# Interface edits in a minibinder against a MIP18 family-like protein

The target was a MIP18 family-like domain-containing protein from Rhodobacterales.

Target sequence: MTDSDAPVEGTPLIKPSSTDHPLHEAIVEACRSVYDPEIPVNIYDLGLIYTIDINEENAVHVIMSLTAPGCPVAGEMPGWVADAIEPLPGVKQVDVDLAWEPPWGMEMMSDEARLELGFM

Starting binder sequence: PGFLLRYAEYLMENPEEGSPMDFLKAWVRLKRLAEENGNSEELLRFVERFKRRFMEEMERRASR

Modelled complex:
Amino acid sequence: MTDSDAPVEGTPLIKPSSTDHPLHEAIVEACRSVYDPEIPVNIYDLGLIYTIDINEENAVHVIMSLTAPGCPVAGEMPGWVADAIEPLPGVKQVDVDLAWEPPWGMEMMSDEARLELGFM
Amino acid sequence: PGFLLRYAEYLMENPEEGSPMDFLKAWVRLKRLAEENGNSEELLRFVERFKRRFMEEMERRASR
């Protein structure tokens, strides 16, 4: 067990991710273009993106949580994330899946998100 | 606006009924309501009371 499995307060990506991969930063920025319609913070800084896995063939697997179980808009967000990532140069394939564990909590938001929302 | 305030009171009185995201969305809406009404002192006190209850509940869940 490494400390990569525990939430790191104030930082997104609470599960192991492909942070050394050349495409990592571009994919993070693509995620930062995606928003919940009601929250003025992108879903990456909100902490909804739990992991970004990128293999050596540039296939991308994202695991994320929802903003509201049972909300119709929430069910569309994985598609919005895929749509943001797929056109990036070098990306071969994108799969986005939902995680039910751990449930989202405020500790998963970046420090910038907390500041923007008025918690700091 | 009356529905939002009633819903926020419900969450404060029944905190176990709301997910962390439910609290967050309510709080975002409350902040917007206060701003749209000139940040009246009454609304700001309500918003601060809700924020306090929200943070208390999140801390309670984290310490279980």

All structures and effects on binding described here were predicted by computation, and none was measured in a laboratory.

Variant 1. K25R+K31N+K51G was predicted to be very harmful relative to the starting design, which remained the current lead. On binder helix 2, K25 had formed salt bridges with target D36 and E38, and K31 had hydrogen-bonded to the backbone of target L117. On helix 3, K51 had bonded to the backbone of target G118. The variant could not be placed reliably, so the loss could not be traced, although asparagine and glycine lack lysine's reach.

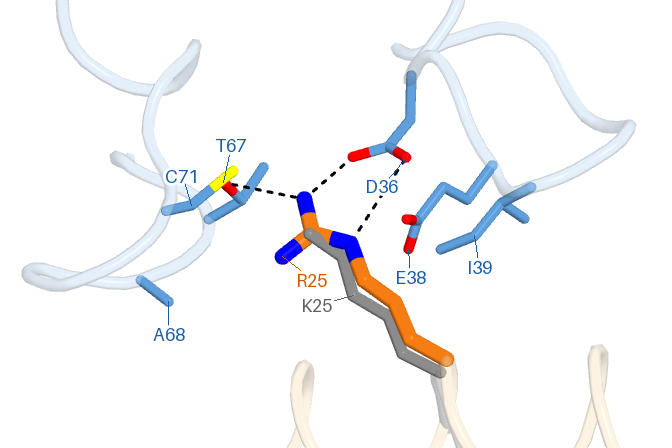
K25R beside target D36, E38 and I39, with the old side chain gray, the new one orange and target residues blue. Dashes in these pictures mark polar contacts in a single prediction; the text goes by what most predictions agree on, which may be fewer bonds.

Variant 2. P20A+A34V was predicted to be helpful and became the current lead. Alanine lay against target W104 as proline had, and position 34 made no stable target contact in either form. Binder K31, however, gained packing against target L117 and a hydrogen bond to the backbone of target E116. Alanine may have let helix 2 settle more favorably, but the two edits were not separated.

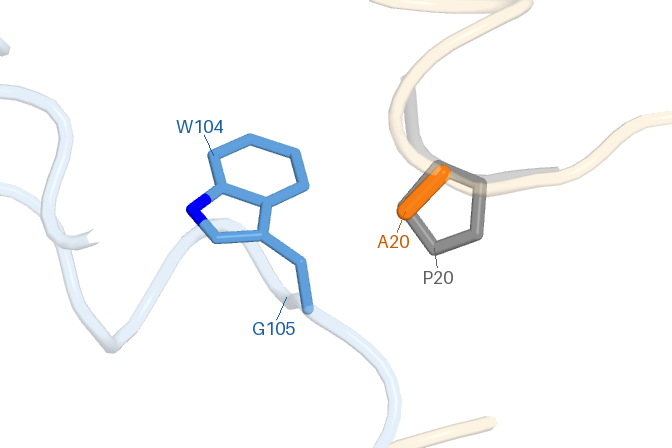
P20A beside target W104 and G105.

Variant 3. W27F+K51T was predicted to be harmful and was dropped. Phenylalanine still touched target F119 but, lacking tryptophan's ring NH, lost the hydrogen bond to the backbone of target L117. The short threonine no longer reached target G118, and binder K31 lost its newly gained contacts. Weaker anchoring to this stretch of target backbone was a likely cause.

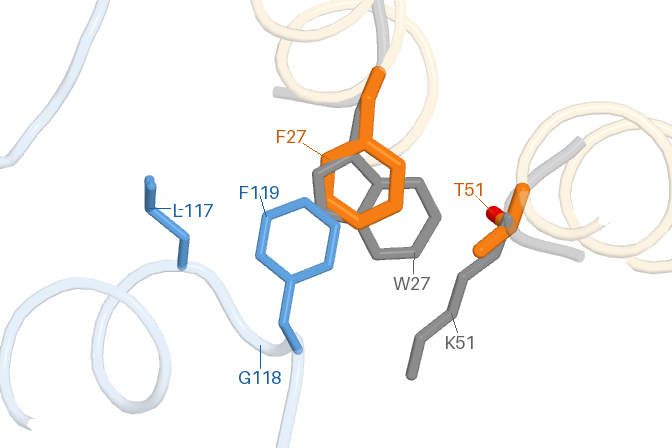
W27F+K51T with target L117, G118 and F119.

Variant 4. For M21I+K25Y+W27M, the predicted effect was severely harmful. Tyrosine hydrogen-bonded to target D36 and packed broadly nearby, but being uncharged it could not replace lysine's salt bridges. In the same helix, I21 lost methionine's contact with target I39, and M27 lost the bond to target L117. The extra packing apparently did not compensate for these losses.

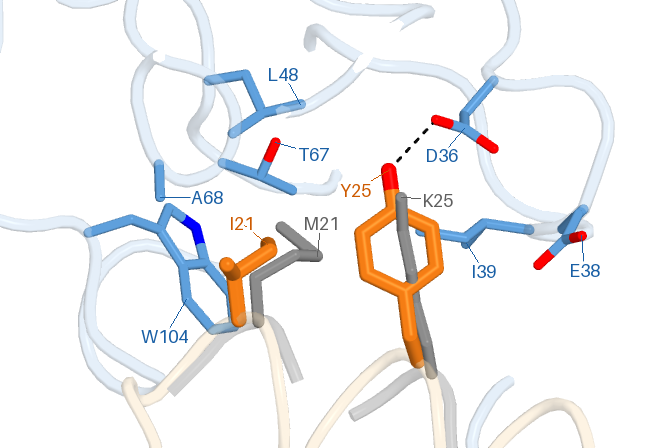
M21I+K25Y among target D36, E38, I39, T67 and W104.

Variant 5. S19T+W27H+F54M was predicted to be harmless but no improvement, so the current lead stood. On helix 3, methionine kept phenylalanine's contacts with target M106 and F119, while binder loop position 19 had no lasting contact. H27 retained packing against target F119 but lost the bond to target L117, suggesting that this bond was dispensable here.

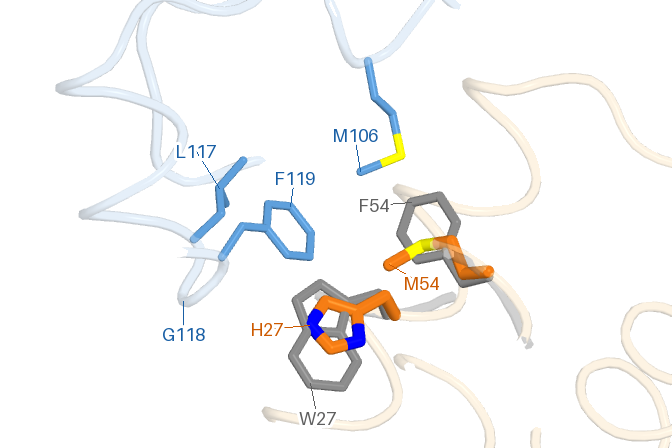
W27H+F54M near target M106, L117 and F119.

Variant 6. K25S+W27V+V28N came out as very harmful in the prediction, and no dependable binding mode emerged. The edits removed the charge facing target D36 and E38, shrank the side chain against target F119, and put a polar amide where valine had met target P40. Any of these helix 2 changes could have contributed.

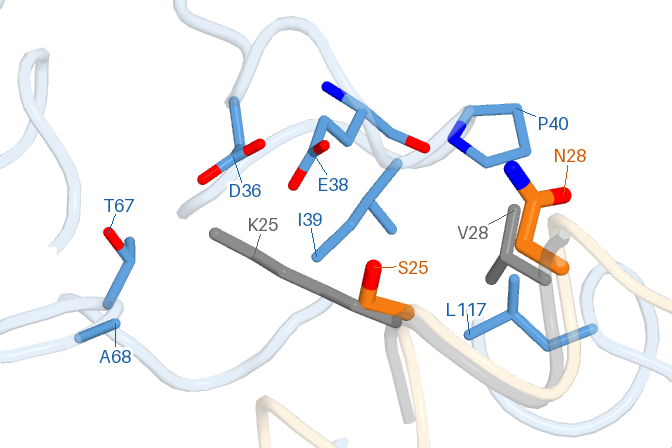
K25S+V28N overlaid on the earlier design's pose, with target D36, E38, I39 and P40.

Variant 7. Y10F+K31M was predicted to be neutral and was not kept. Position 10, on helix 1, had no stable target contact. Methionine lacks lysine's amino group and lost the backbone bonds to target E116 and L117. A new bond from binder R32 to the backbone of target E38 may have offset that loss.

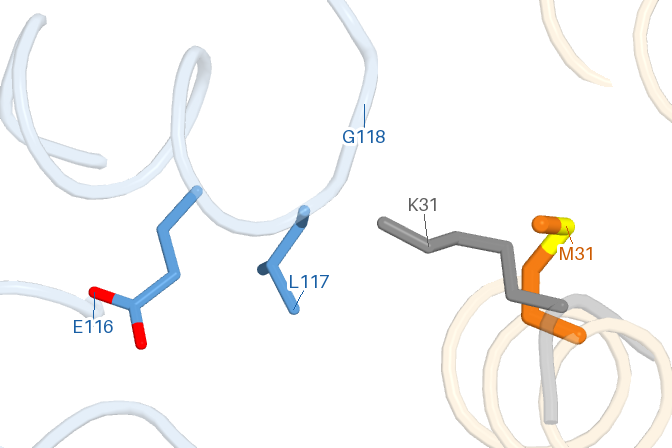
K31M beside target E116, L117 and G118.

Variant 8. A harmful effect was predicted for M21F+K25E. Phenylalanine kept methionine's contacts and also reached target D36, L46 and L48. Glutamate, however, gave up the salt bridges and placed a negative charge near target D36. This charge reversal probably outweighed any benefit from fuller packing.

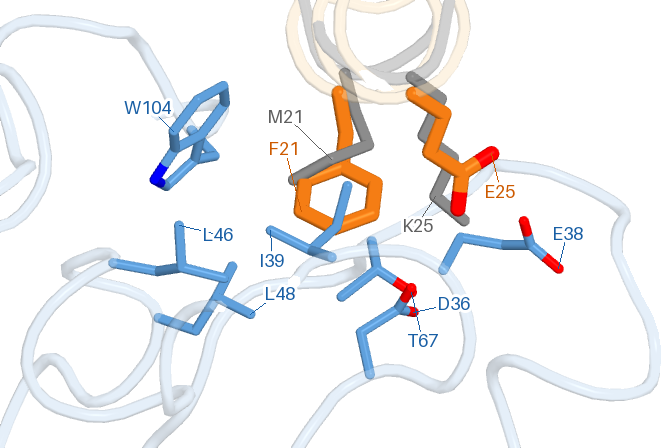
M21F+K25E among target D36, E38, L46, L48 and W104.

Variant 9. K31Y+M58Y was predicted to be strongly harmful. On helix 3, Y58 kept the contact with target M106 and added target E107. Y31 lost lysine's backbone bonds, and binder L24 parted from target L117. Because variant 7 had tolerated losing the same bonds, their absence seemed an incomplete explanation, and the bulk of either tyrosine may have mattered.

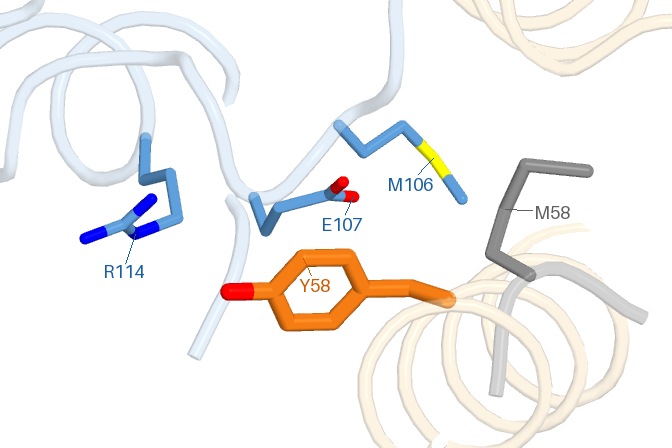
M58Y with target M106, E107 and R114.

Variant 10. A20L+M21Y+M55E was harmful by prediction. L20 still met target W104, and Y21 added a hydrogen bond to target D36. However, E55 only grazed target F119, where methionine had rested against both it and target M106. Binder L24 also lost target F119, and binder K31 lost part of its hold. A carboxylate was probably a poor match for this nonpolar patch.

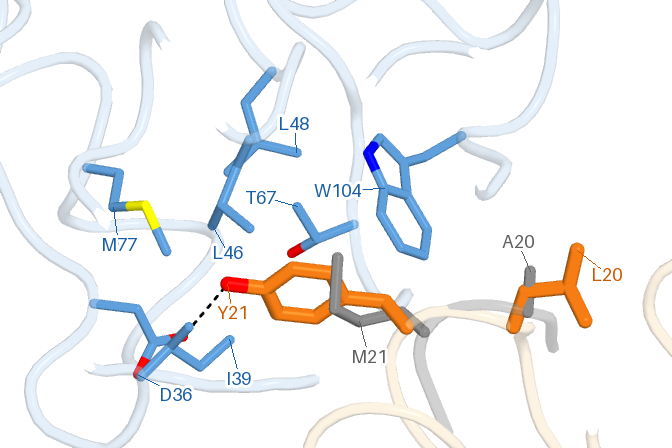
A20L+M21Y near target D36, I39, L48, T67 and W104.

Variant 11. A20L+L24E was predicted to be very harmful, and the complex could not be modelled with confidence. L24, on helix 2, had nestled among target W104, L117 and F119. Burying a charge among such hydrophobic side chains is costly, which made L24E the likelier cause, although A20L was never tested alone.

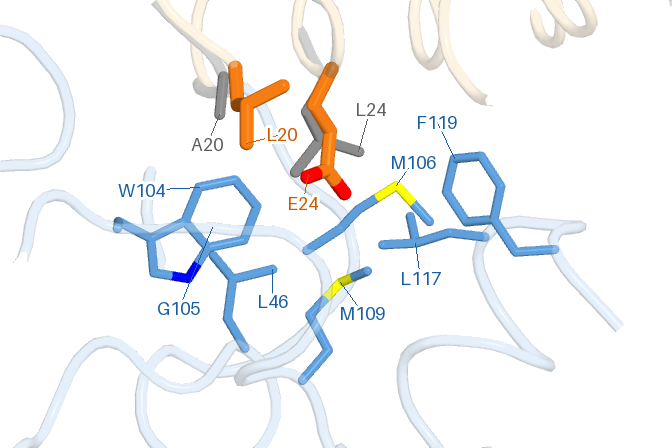
A20L+L24E overlaid on the earlier design's pose, with target W104, M106, L117 and F119.

Variant 12. Y10F+K31R+E35R was predicted to be helpful, and all three edits entered the current lead. R31 reproduced lysine's backbone bonds to target E116 and L117 and its packing against the latter. Positions 10 and 35 made no stable target contact, so the contacts did not explain the gain. Arginine's broader hydrogen-bonding group, or added positive charge facing an acidic target, may have helped.

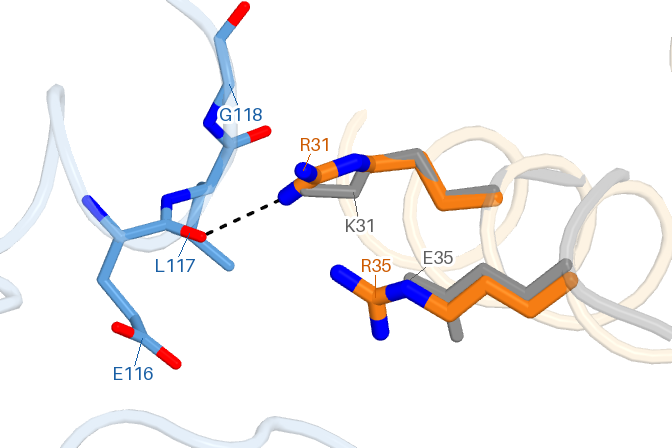
K31R+E35R with target E116, L117 and G118.

Variant 13. E42R+R53A+F54I was predicted to be harmless, without a gain, and was not adopted. Helix 3 positions 42 and 53 did not engage the target before or after. Isoleucine preserved the contacts with target M106 and F119, suggesting, as in variant 5, that position 54 did not need an aromatic ring.

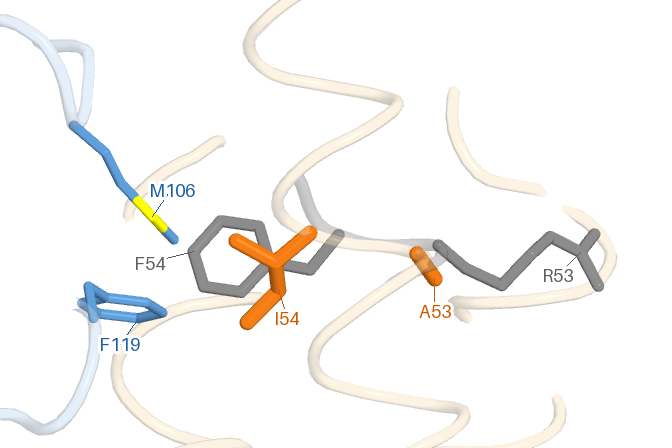
R53A+F54I with target M106 and F119.

Variant 14. The prediction for F54Q+M55L was helpful, making it the current lead. Glutamine lay against target M106 and F119 as phenylalanine had, while leucine kept target F119 but lost target M106. No new contact accounted for the improvement. The less flexible leucine may have fitted better, but neither edit was isolated.

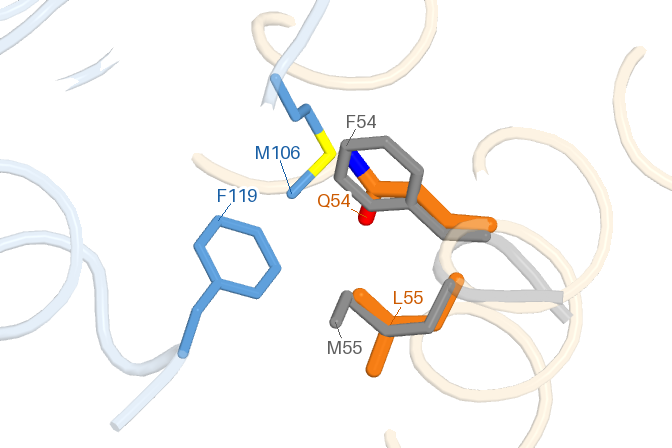
F54Q+M55L beside target M106 and F119.

Variant 15. A20P+R31K, which restored two starting residues, was predicted to be very harmful. Lysine kept the backbone bond to target L117 but lost that to target E116. Proline touched target W104 and G105, and other packing contacts appeared along helix 2. The lost bond, or a less favorable seating of the helix with proline, may have outweighed these additions.

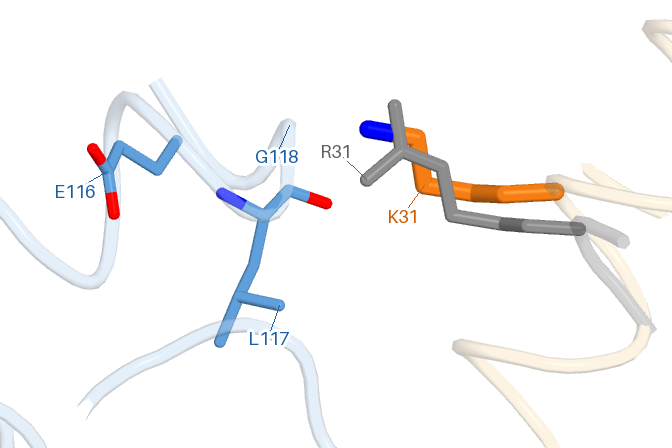
R31K beside target E116, L117 and G118.

Variant 16. A severely harmful effect was predicted for V28Y+Q54Y, and the binder's placement became uncertain. V28 had sat against target P40, and Q54 against target M106 and F119. Since position 54 had earlier accommodated phenylalanine, crowding by the large ring at position 28 was the more plausible explanation.

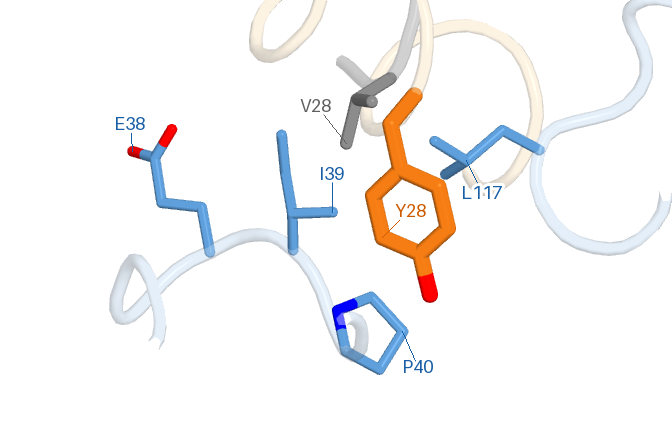
V28Y near target E38, I39, P40 and L117.

Variant 17. F10Y+R31K+V34A was predicted to be harmful and was discarded. Positions 10 and 34 again made no stable target contact, while K31 lost the bond to target E116 and the packing against target L117. Together with variants 12 and 15, this pointed to a preference for arginine at 31. The larger penalty in variant 15 also hinted at a separate cost of proline at 20.

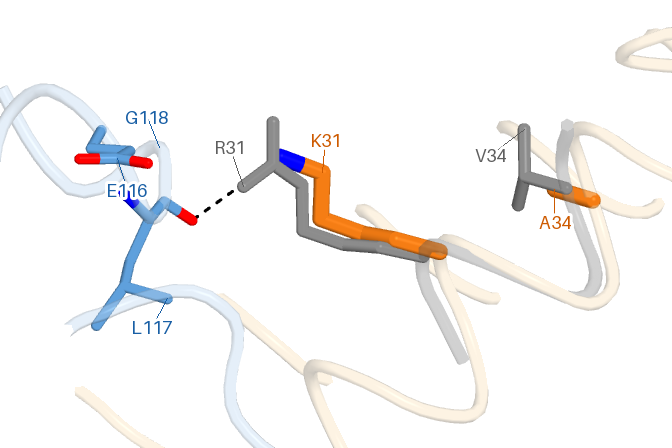
R31K+V34A with target E116, L117 and G118.

The best design was variant 14, which carried Y10F+P20A+K31R+A34V+E35R+F54Q+M55L. It was predicted to be far better than the starting design, and its interface was modelled with confidence.

Final binder sequence: PGFLLRYAEFLMENPEEGSAMDFLKAWVRLRRLVRENGNSEELLRFVERFKRRQLEEMERRASR

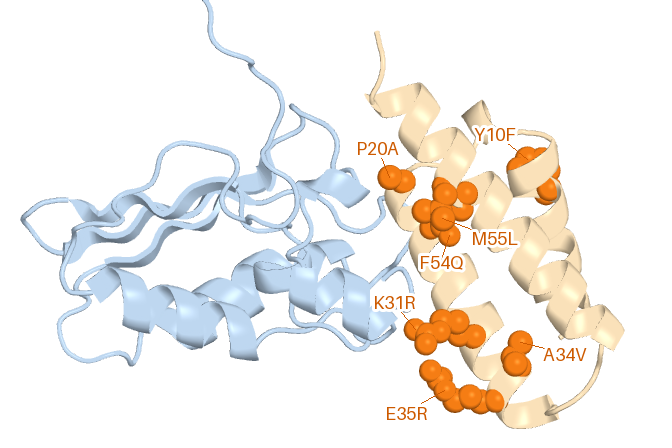
The final complex, with the target pale blue, the binder pale orange and side chains that differ from the start as orange spheres.

Overall, the predictions favored a hydrophobic center on binder helix 2, flanked by positive side chains. Binder K25 paired with target D36 and E38, binder R29 paired with target E38, and binder R31 donated hydrogen bonds to the backbone of target E116 and L117. In the center, the favored binder residues were a small alanine at 20 against target W104, methionine at 21 and leucine at 24 around target I39 and W104, and a compact valine at 28 against target P40. Binder W27 and K51 both met target F119 and bonded to the neighboring backbone, although histidine was tolerated at 27.

On helix 3, the predictions favored nonpolar L55 and M58 over target F119 and M106, while position 54 accepted phenylalanine, methionine, isoleucine or glutamine. They disfavored variants that replaced K25, put glutamate at 24 or 55, put tyrosine at 28 or 31 or asparagine at 28, shortened K51, or restored proline at 20. Because every variant combined edits, these preferences for individual positions remain inferences.